Scientist: The surface in question is a patch of helices and the loops between them, rich in phenylalanine, with acidic side chains along one side and a lysine in one of the loops. A three-helix minibinder covers it. The target is a DUF3718 domain-containing protein from Gammaproteobacteria, possibly one domain of a longer chain.
Target sequence: MKPLNLCFVILFFSLPIMANEFSQANKLSKTPGFDKIKLTYEKCVLTKGVRFAKVSTLSETIKFAPLACKRELLAIRKFFLHSAFKQAVIIELVDSIRAGVEIDLINTVYKERLKYVK
Starting binder: MTAREALEEMFAAIKRVARARGTRRARRAIRVMEEIRDSGGSPELAMEAISIRFQDFLRREALDDAQ

Predicted structure:
Amino acid sequence: MKPLNLCFVILFFSLPIMANEFSQANKLSKTPGFDKIKLTYEKCVLTKGVRFAKVSTLSETIKFAPLACKRELLAIRKFFLHSAFKQAVIIELVDSIRAGVEIDLINTVYKERLKYVK
Amino acid sequence: MTAREALEEMFAAIKRVARARGTRRARRAIRVMEEIRDSGGSPELAMEAISIRFQDFLRREALDDAQ
């Protein structure tokens, strides 16, 4: 049994607590137009991903499903261009959203494929 | 509580978690989130943006720990 390092244990145990705090802040923070734009990108990528996974490799699906939704990602960037954020911050935020959706896509595609493994 | 107060409470907790990692990635994440907080815009959008950036940090840390 490997000894747990303190940083790993803190992060592991704090995820449920941070989720609760994020839920409270998220309720207060809801920005109506942004949530819809972000959800539109998320739904686009996941929908394309499920479709492409039926006819292509995992690698092709992960690469091309988000590219089919580039207009939706640009809509997120455009929204932030109207904010008070500096351009360097906007670049980081758009990349963070893209990366998070990519992880969701990977998980979704693997979950679909596992349904059909004997 | 006000949106500004909620932002400050959320960000204080986020900084404690990120600082516990002690990494360059954590320091960069904190700098970006401070710029978001200090942007002078809507505290509601700032909370949402900080949450997005912090979740990205947590995902990257979890991926590194899995290797």
């Amino acid at each position: 049994m490997k000894p747990l390092n303190l940083c790993f244990v803190i992060l592991f145990f704090s995820l449920p607590i941070m989720a609760n705090e994020f839920s409270q802040a998220n309720k207060l923070s809801k920005t109506p137009g942004f949530d819809k734009i972000k959800l539109t990108y998320e739904k686009c990528v996941l929908t394309k991903g499920v479709r492409f996974a039926k006819v292509s490799t995992l690698s092709e699906t992960i690469k091309f499903a988000p590219l089919a939704c580039k207009r939706e990602l640009l809509a997120i960037r455009k929204f932030f261009l109207h904010s008070a954020f500096k351009q360097a911050v906007i670049i980081e935020l758009v990349d963070s959203i893209r990366a998070g959706v990519e992880i969701d896509l990977i998980n979704t595609v693997y979950k679909e494929r596992l349904k059909y493994v004997k | 509580m006000t949106a500004r107060e909620a932002l400050e409470e959320m960000f204080a907790a986020i900084k404690r978690v990120a600082r516990a990692r002690g990494t360059r990635r954590a320091r960069r994440a904190i700098r970006v989130m401070e710029e978001i907080r200090d942007s002078g815009g809507s505290p509601e959008l700032a909370m949402e943006a900080i949450s997005i950036r912090f979740q990205d940090f947590l995902r990257r840390e979890a991926l590194d720990d899995a290797q």

Scientist: How does the binder sit on that patch?

Colleague: Helix 3 does most of the work. Its L45, A49 and I52 lie against target F79, F85, F34, L93 and I97, while I36 on helix 2 covers F85, V89 and L93. Around this greasy center, binder R28 and R53 pair with target E92, and R60 pairs with D95. The structures and effects we discuss are likely, but they are unverified predictions from a structural model, not measurements. "Effect" means the computed change in binding relative to the parent, the best design so far.

Scientist: The first mutant carries two substitutions, E35D on helix 2 and A49I on helix 3. What happens?

Colleague: In the parent, E35 rests on target V89, and A49 fits against F85 and L93. The predicted effect is strongly negative, so the parent stays. The model finds no dependable placement for this mutant, so its new contacts can't be read. A49I adds bulk where a small residue sits against the target, and crowding is a plausible cause, but the pair doesn't separate the two substitutions.

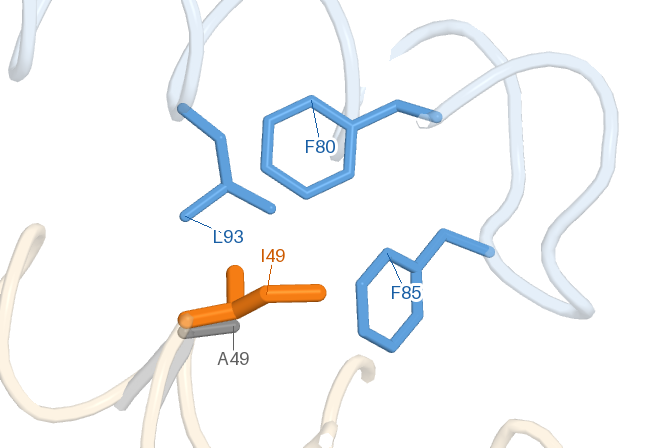
A49I near target F80, F85 and L93, laid onto the parent's pose, with the old side chain in gray, the new one in orange and the target's residues in blue. Here and below, any dashes link polar atoms that lie close in one sampled model; the text follows the consensus of the predictions, so the two can differ.

Scientist: Next is a single substitution on helix 3, L45Q. What does the leucine do?

Colleague: L45 sits against target F79 and F85. Replacing it has a strongly negative predicted effect, and the parent is unchanged. Again the mutant has no reliable pose. Glutamine is about as long as leucine but polar, so the likely problem is a polar group facing two aromatic rings.

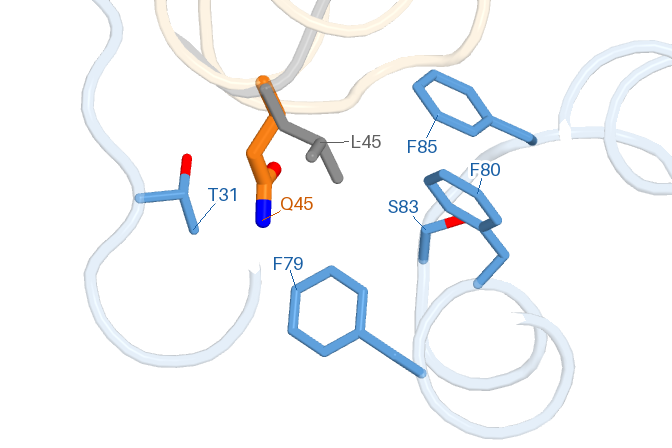
L45Q near target T31, F79, F80, S83 and F85, laid onto the parent's pose.

Scientist: Now V17A on helix 1 together with E44G at the start of helix 3.

Colleague: V17 only grazes target L11, S14 and M18, and E44 lies against S29. The predicted effect is neutral, and the parent is kept. A17 has no lasting contact, and G44 just brushes S29 and T31. Both positions seem to be at the edge of the interface, where losing a side chain costs little, at least in this combination.

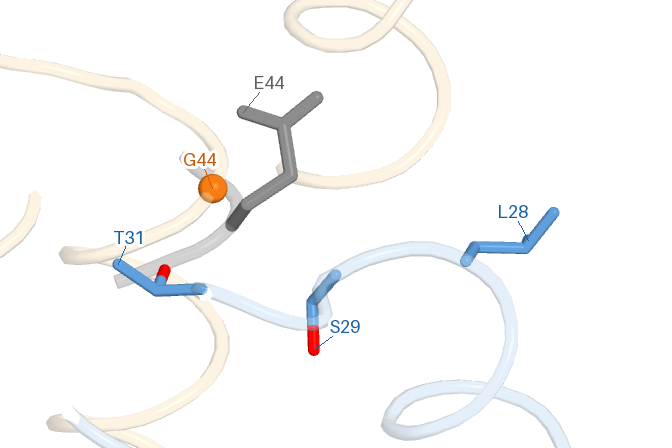
E44G near target L28, S29 and T31.

Scientist: The following mutant pairs I36T on helix 2 with A49N on helix 3.

Colleague: Both parent residues face the greasy center: I36 touches target F85, V89 and L93, and A49 touches F85 and L93. Here the predicted effect is strongly negative, the parent stands, and the pose can't be trusted. Both substitutions put polar groups against nonpolar side chains, which probably hurts, though the shares can't be divided.

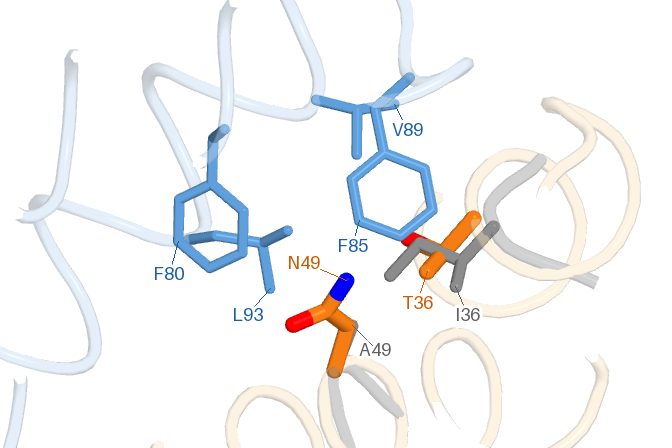
I36T and A49N near target F80, F85, V89 and L93, laid onto the parent's pose.

Scientist: What about G41E, in the loop between helices 2 and 3?

Colleague: G41 has no side chain to offer and merely skims target A84. The predicted effect is positive, so this mutant becomes the parent. E41 now lies against S83 and F85, and its side chain hydrogen-bonds to the backbone of A84. The gain probably comes from a side chain filling a spot that was nearly empty.

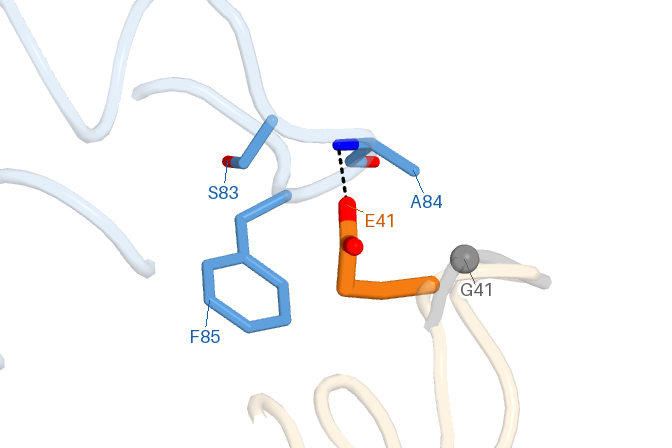
G41E near target S83, A84 and F85.

Scientist: With E41 in place, take two substitutions on helix 3, A46F and I52T.

Colleague: A46 scarcely meets target F85, whereas I52 is buried against F34 and I97. The predicted effect is strongly negative, and E41 remains in the parent without these additions. No dependable pose emerges. I52T trades a greasy side chain for a smaller, more polar one, and A46F adds a large ring. Either could be at fault.

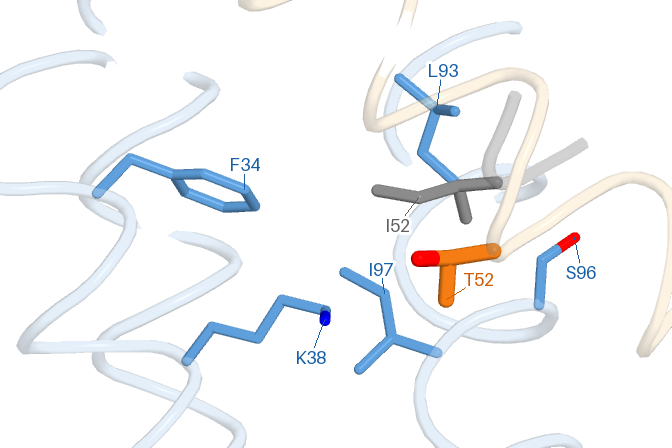
I52T near target F34, K38, L93, S96 and I97, laid onto the parent's pose.

Scientist: I36L on helix 2 looks like a mild exchange. Is it?

Colleague: I36 covers target F85, V89 and L93. Even so, the predicted effect is strongly negative, and the parent keeps its isoleucine. L36 reaches the same three residues, while E41 loses S83 and E44 loses L28, both minor contacts. The two side chains match in size and polarity and differ in where they branch, so shape may matter, but the contacts don't explain so large a drop.

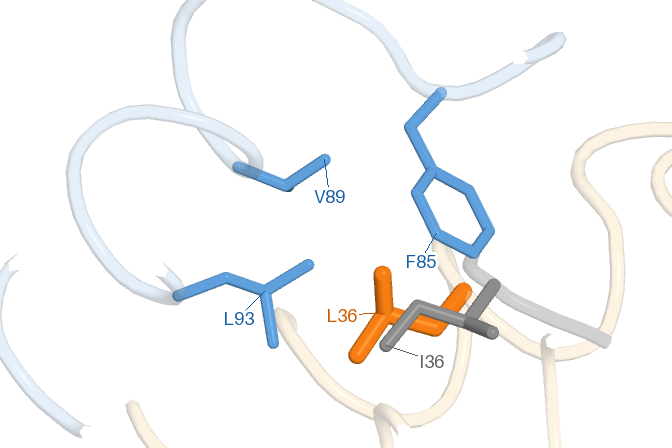
I36L near target F85, V89 and L93.

Scientist: Now E35D returns, this time with R53I on helix 3.

Colleague: E35 touches target V89, and R53 forms a salt bridge with E92. The predicted effect is positive, and both substitutions enter the parent. D35 now pairs with target K86, and I53 lies against E92 and L93. A new charge pair and more greasy contact probably both help, and R28 still pairs with E92, which may soften the loss of R53. The two aren't tested apart.

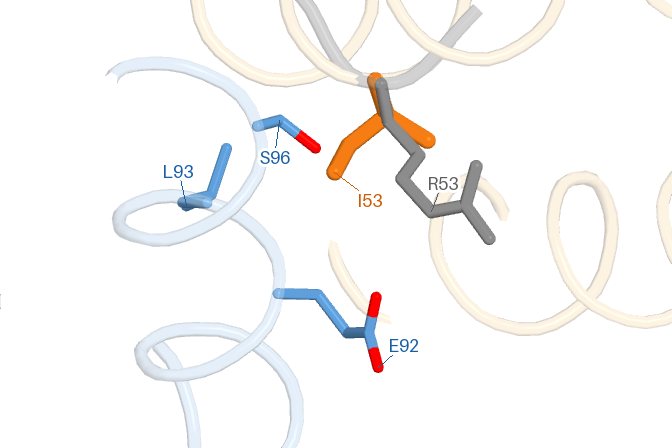
R53I near target E92, L93 and S96.

Scientist: The next mutant changes two charged residues on helix 2, R28Q and D35R.

Colleague: The parent's R28 bridges to target E92, and its D35 bridges to K86. The predicted effect is negative, so both residues stay as they were. The binder settles in a different pose, where Q28 only grazes A99 and R35 takes over the pairing with E92. One salt bridge replaces two, a likely part of the cost, though the changed pose blurs the comparison.

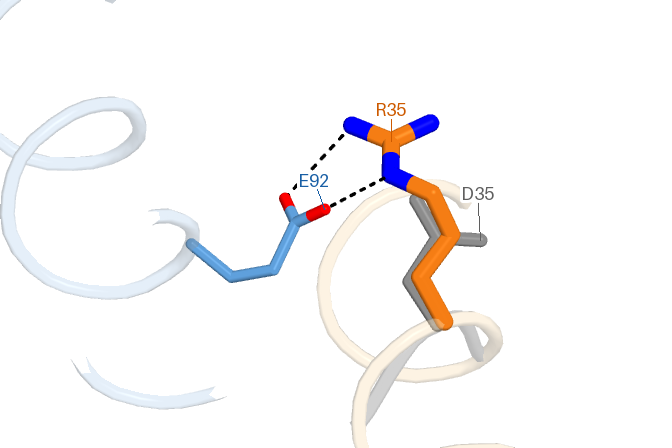
D35R near target E92, with the old binder laid onto the new pose.

Scientist: Then E44W and L58K, both on helix 3.

Colleague: E44 lies against target S29, and L58 has no lasting contact. The predicted effect is neutral, with no change to the parent. The pose shifts, and neither W44 nor K58 gains a steady partner. M10 loses F22 and M47 loses S29. A large aromatic ring seems to find nothing to hold here, but the contacts don't show what offsets those losses.

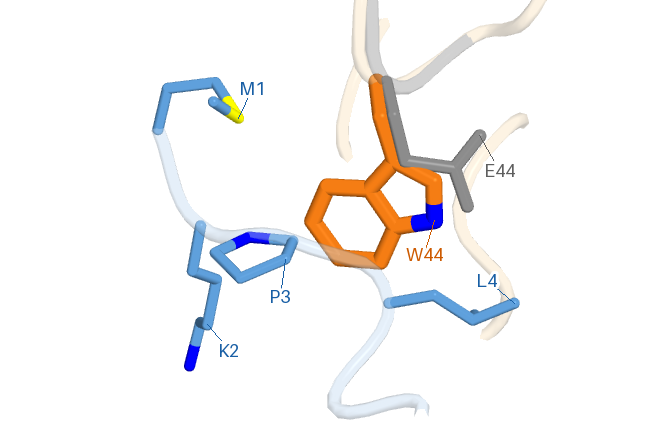
E44W near target M1, K2, P3 and L4, with the old binder laid onto the new pose.

Scientist: What does D56R do, near the end of helix 3?

Colleague: D56 hydrogen-bonds to target S96 and rests on it. Reversing its charge has a neutral predicted effect, and the parent keeps D56. R56 forms salt bridges with E92 and D95, but R60 loses its own bridge to D95, and R56 sits close to the like-charged R98. New attraction is probably balanced by what is given up.

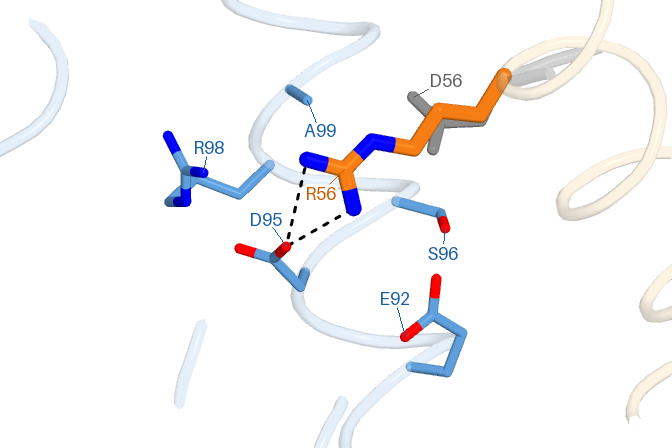
D56R near target E92, D95, S96, R98 and A99.

Scientist: Consider R28I on helix 2 with L45F on helix 3.

Colleague: R28 holds its salt bridge to target E92, and L45 sits on F79 and F85. The predicted effect is negative, so the parent is unchanged. The pose shifts, I28 has no lasting contact, and F45 touches F79, F80 and F85. The lost charge pair is a reasonable suspect, but so is the larger ring, and this mutant can't tell them apart.

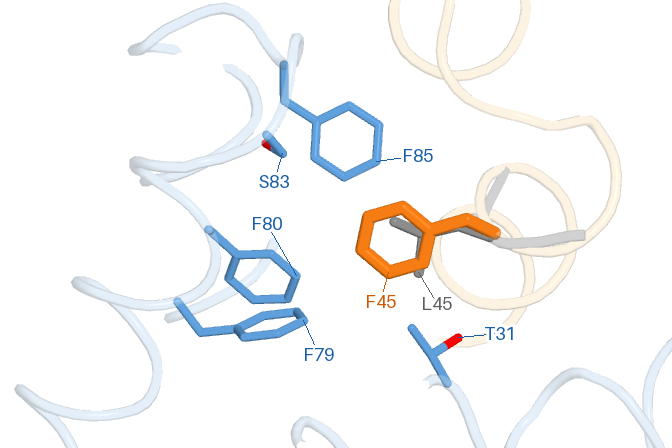
L45F near target T31, F79, F80, S83 and F85, with the old binder laid onto the new pose.

Scientist: So what does L45F do alone?

Colleague: It starts from the same leucine against target F79 and F85. The predicted effect is again negative, and L45 remains. Yet F45 touches more of the target, adding T31, F34 and F80. Extra contact evidently isn't enough here. The bulkier ring may fit less comfortably, though the contacts don't show that. L45F alone can therefore account for a negative effect, which leaves the cost of R28I unknown.

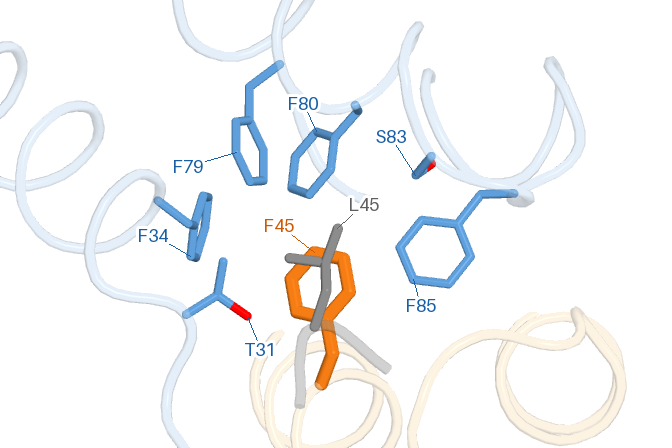
L45F near target T31, F34, F79, F80, S83 and F85.

Scientist: Next come D35E, which restores the original residue on helix 2, and I52M on helix 3.

Colleague: D35 pairs with target K86, and I52 nestles among F34, L93 and I97. The predicted effect is strongly negative, and the parent stays. E35 keeps the bridge to K86. M52 keeps F34 and I97 but loses L93, and its backbone hydrogen-bonds to S96, while D56 loses its own bond there. Since the charge pair survives, suspicion leans toward I52M, without proof.

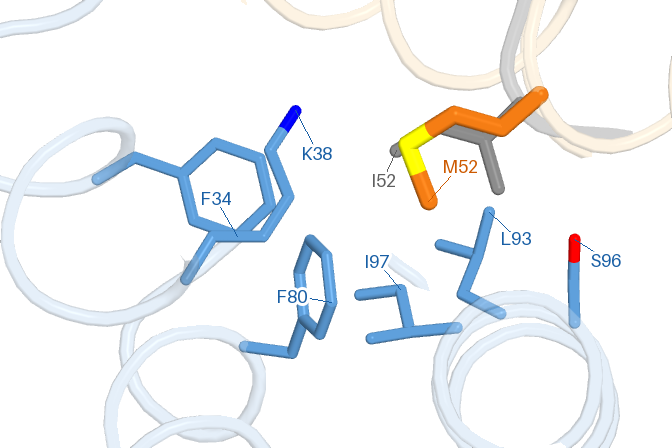
I52M near target F34, K38, F80, L93, S96 and I97.

Scientist: How about A46S, a small substitution on helix 3?

Colleague: A46 has only a glancing contact with target F85. The predicted effect is neutral, and the parent is retained. S46 touches F85 just as lightly. The two side chains are close in size, and the spot is marginal, so little changes.

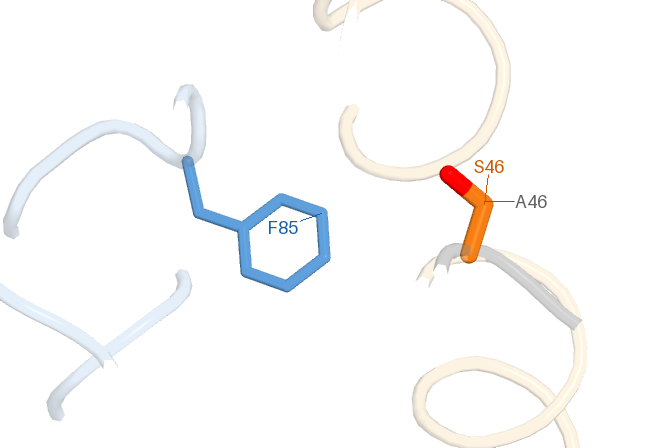
A46S near target F85.

Scientist: And A46S combined with D56R?

Colleague: A46 still grazes target F85, and D56 still bonds to S96. The predicted effect is neutral, and neither substitution is adopted. S46 changes nothing visible. R56 pairs with E92 and D95 while R60 again loses D95, so the same trade between charges probably applies.

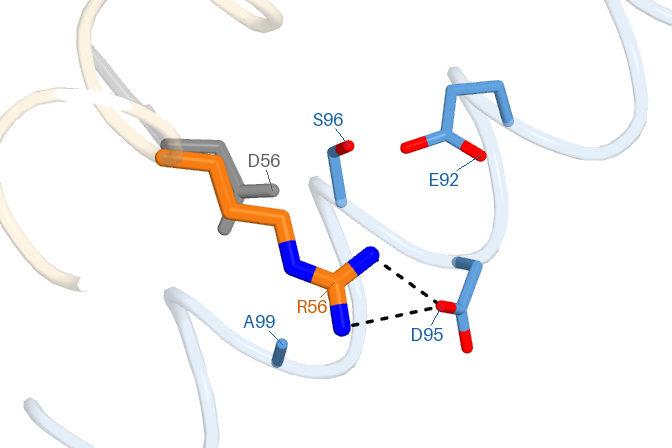
D56R near target E92, D95, S96 and A99.

Scientist: Which design stands as the best, then?

Colleague: The parent that carries G41E, E35D and R53I, which is predicted to bind better than the starting design.
Final binder: MTAREALEEMFAAIKRVARARGTRRARRAIRVMEDIRDSGESPELAMEAISIIFQDFLRREALDDAQ

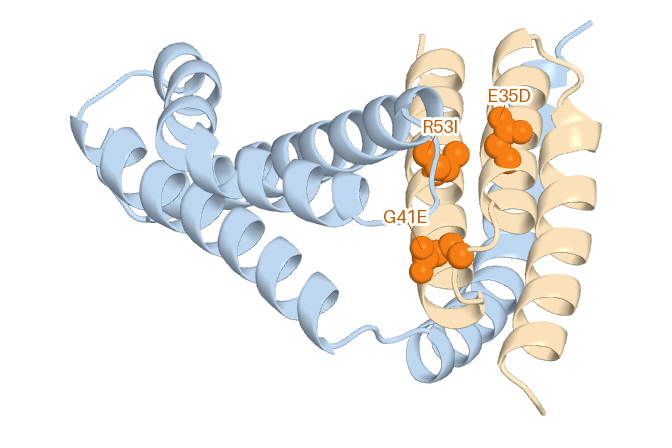
The whole final complex, with the target in pale blue, the binder in pale orange and the side chains that differ from the start as orange spheres.

Scientist: What does this target want from a binder?

Colleague: The predictions favor a greasy center of well-fitted, medium-sized side chains. Leucine at 45 beats both glutamine and phenylalanine against target F79 and F85. Isoleucine at 36 beats leucine, for reasons the contacts don't reveal. Isoleucine at 52 looks worth keeping against F34, L93 and I97, and a small alanine at 49 against F85 and L93, though every change there came with another.

Around that center, charge should complement the target. An acid at 35 can pair with K86, and R28 and R60 pair with E92 and D95, although R28 was never tested alone. At 53, isoleucine is favored alongside D35. In the loop, glutamate at 41 makes use of A84 and its neighbors.

Positions 44, 46 and 56 tolerate some changes, so they offer less leverage. The things to avoid are polar groups facing the phenylalanines, added bulk at the center, and the assumption that more contacts mean better predicted binding.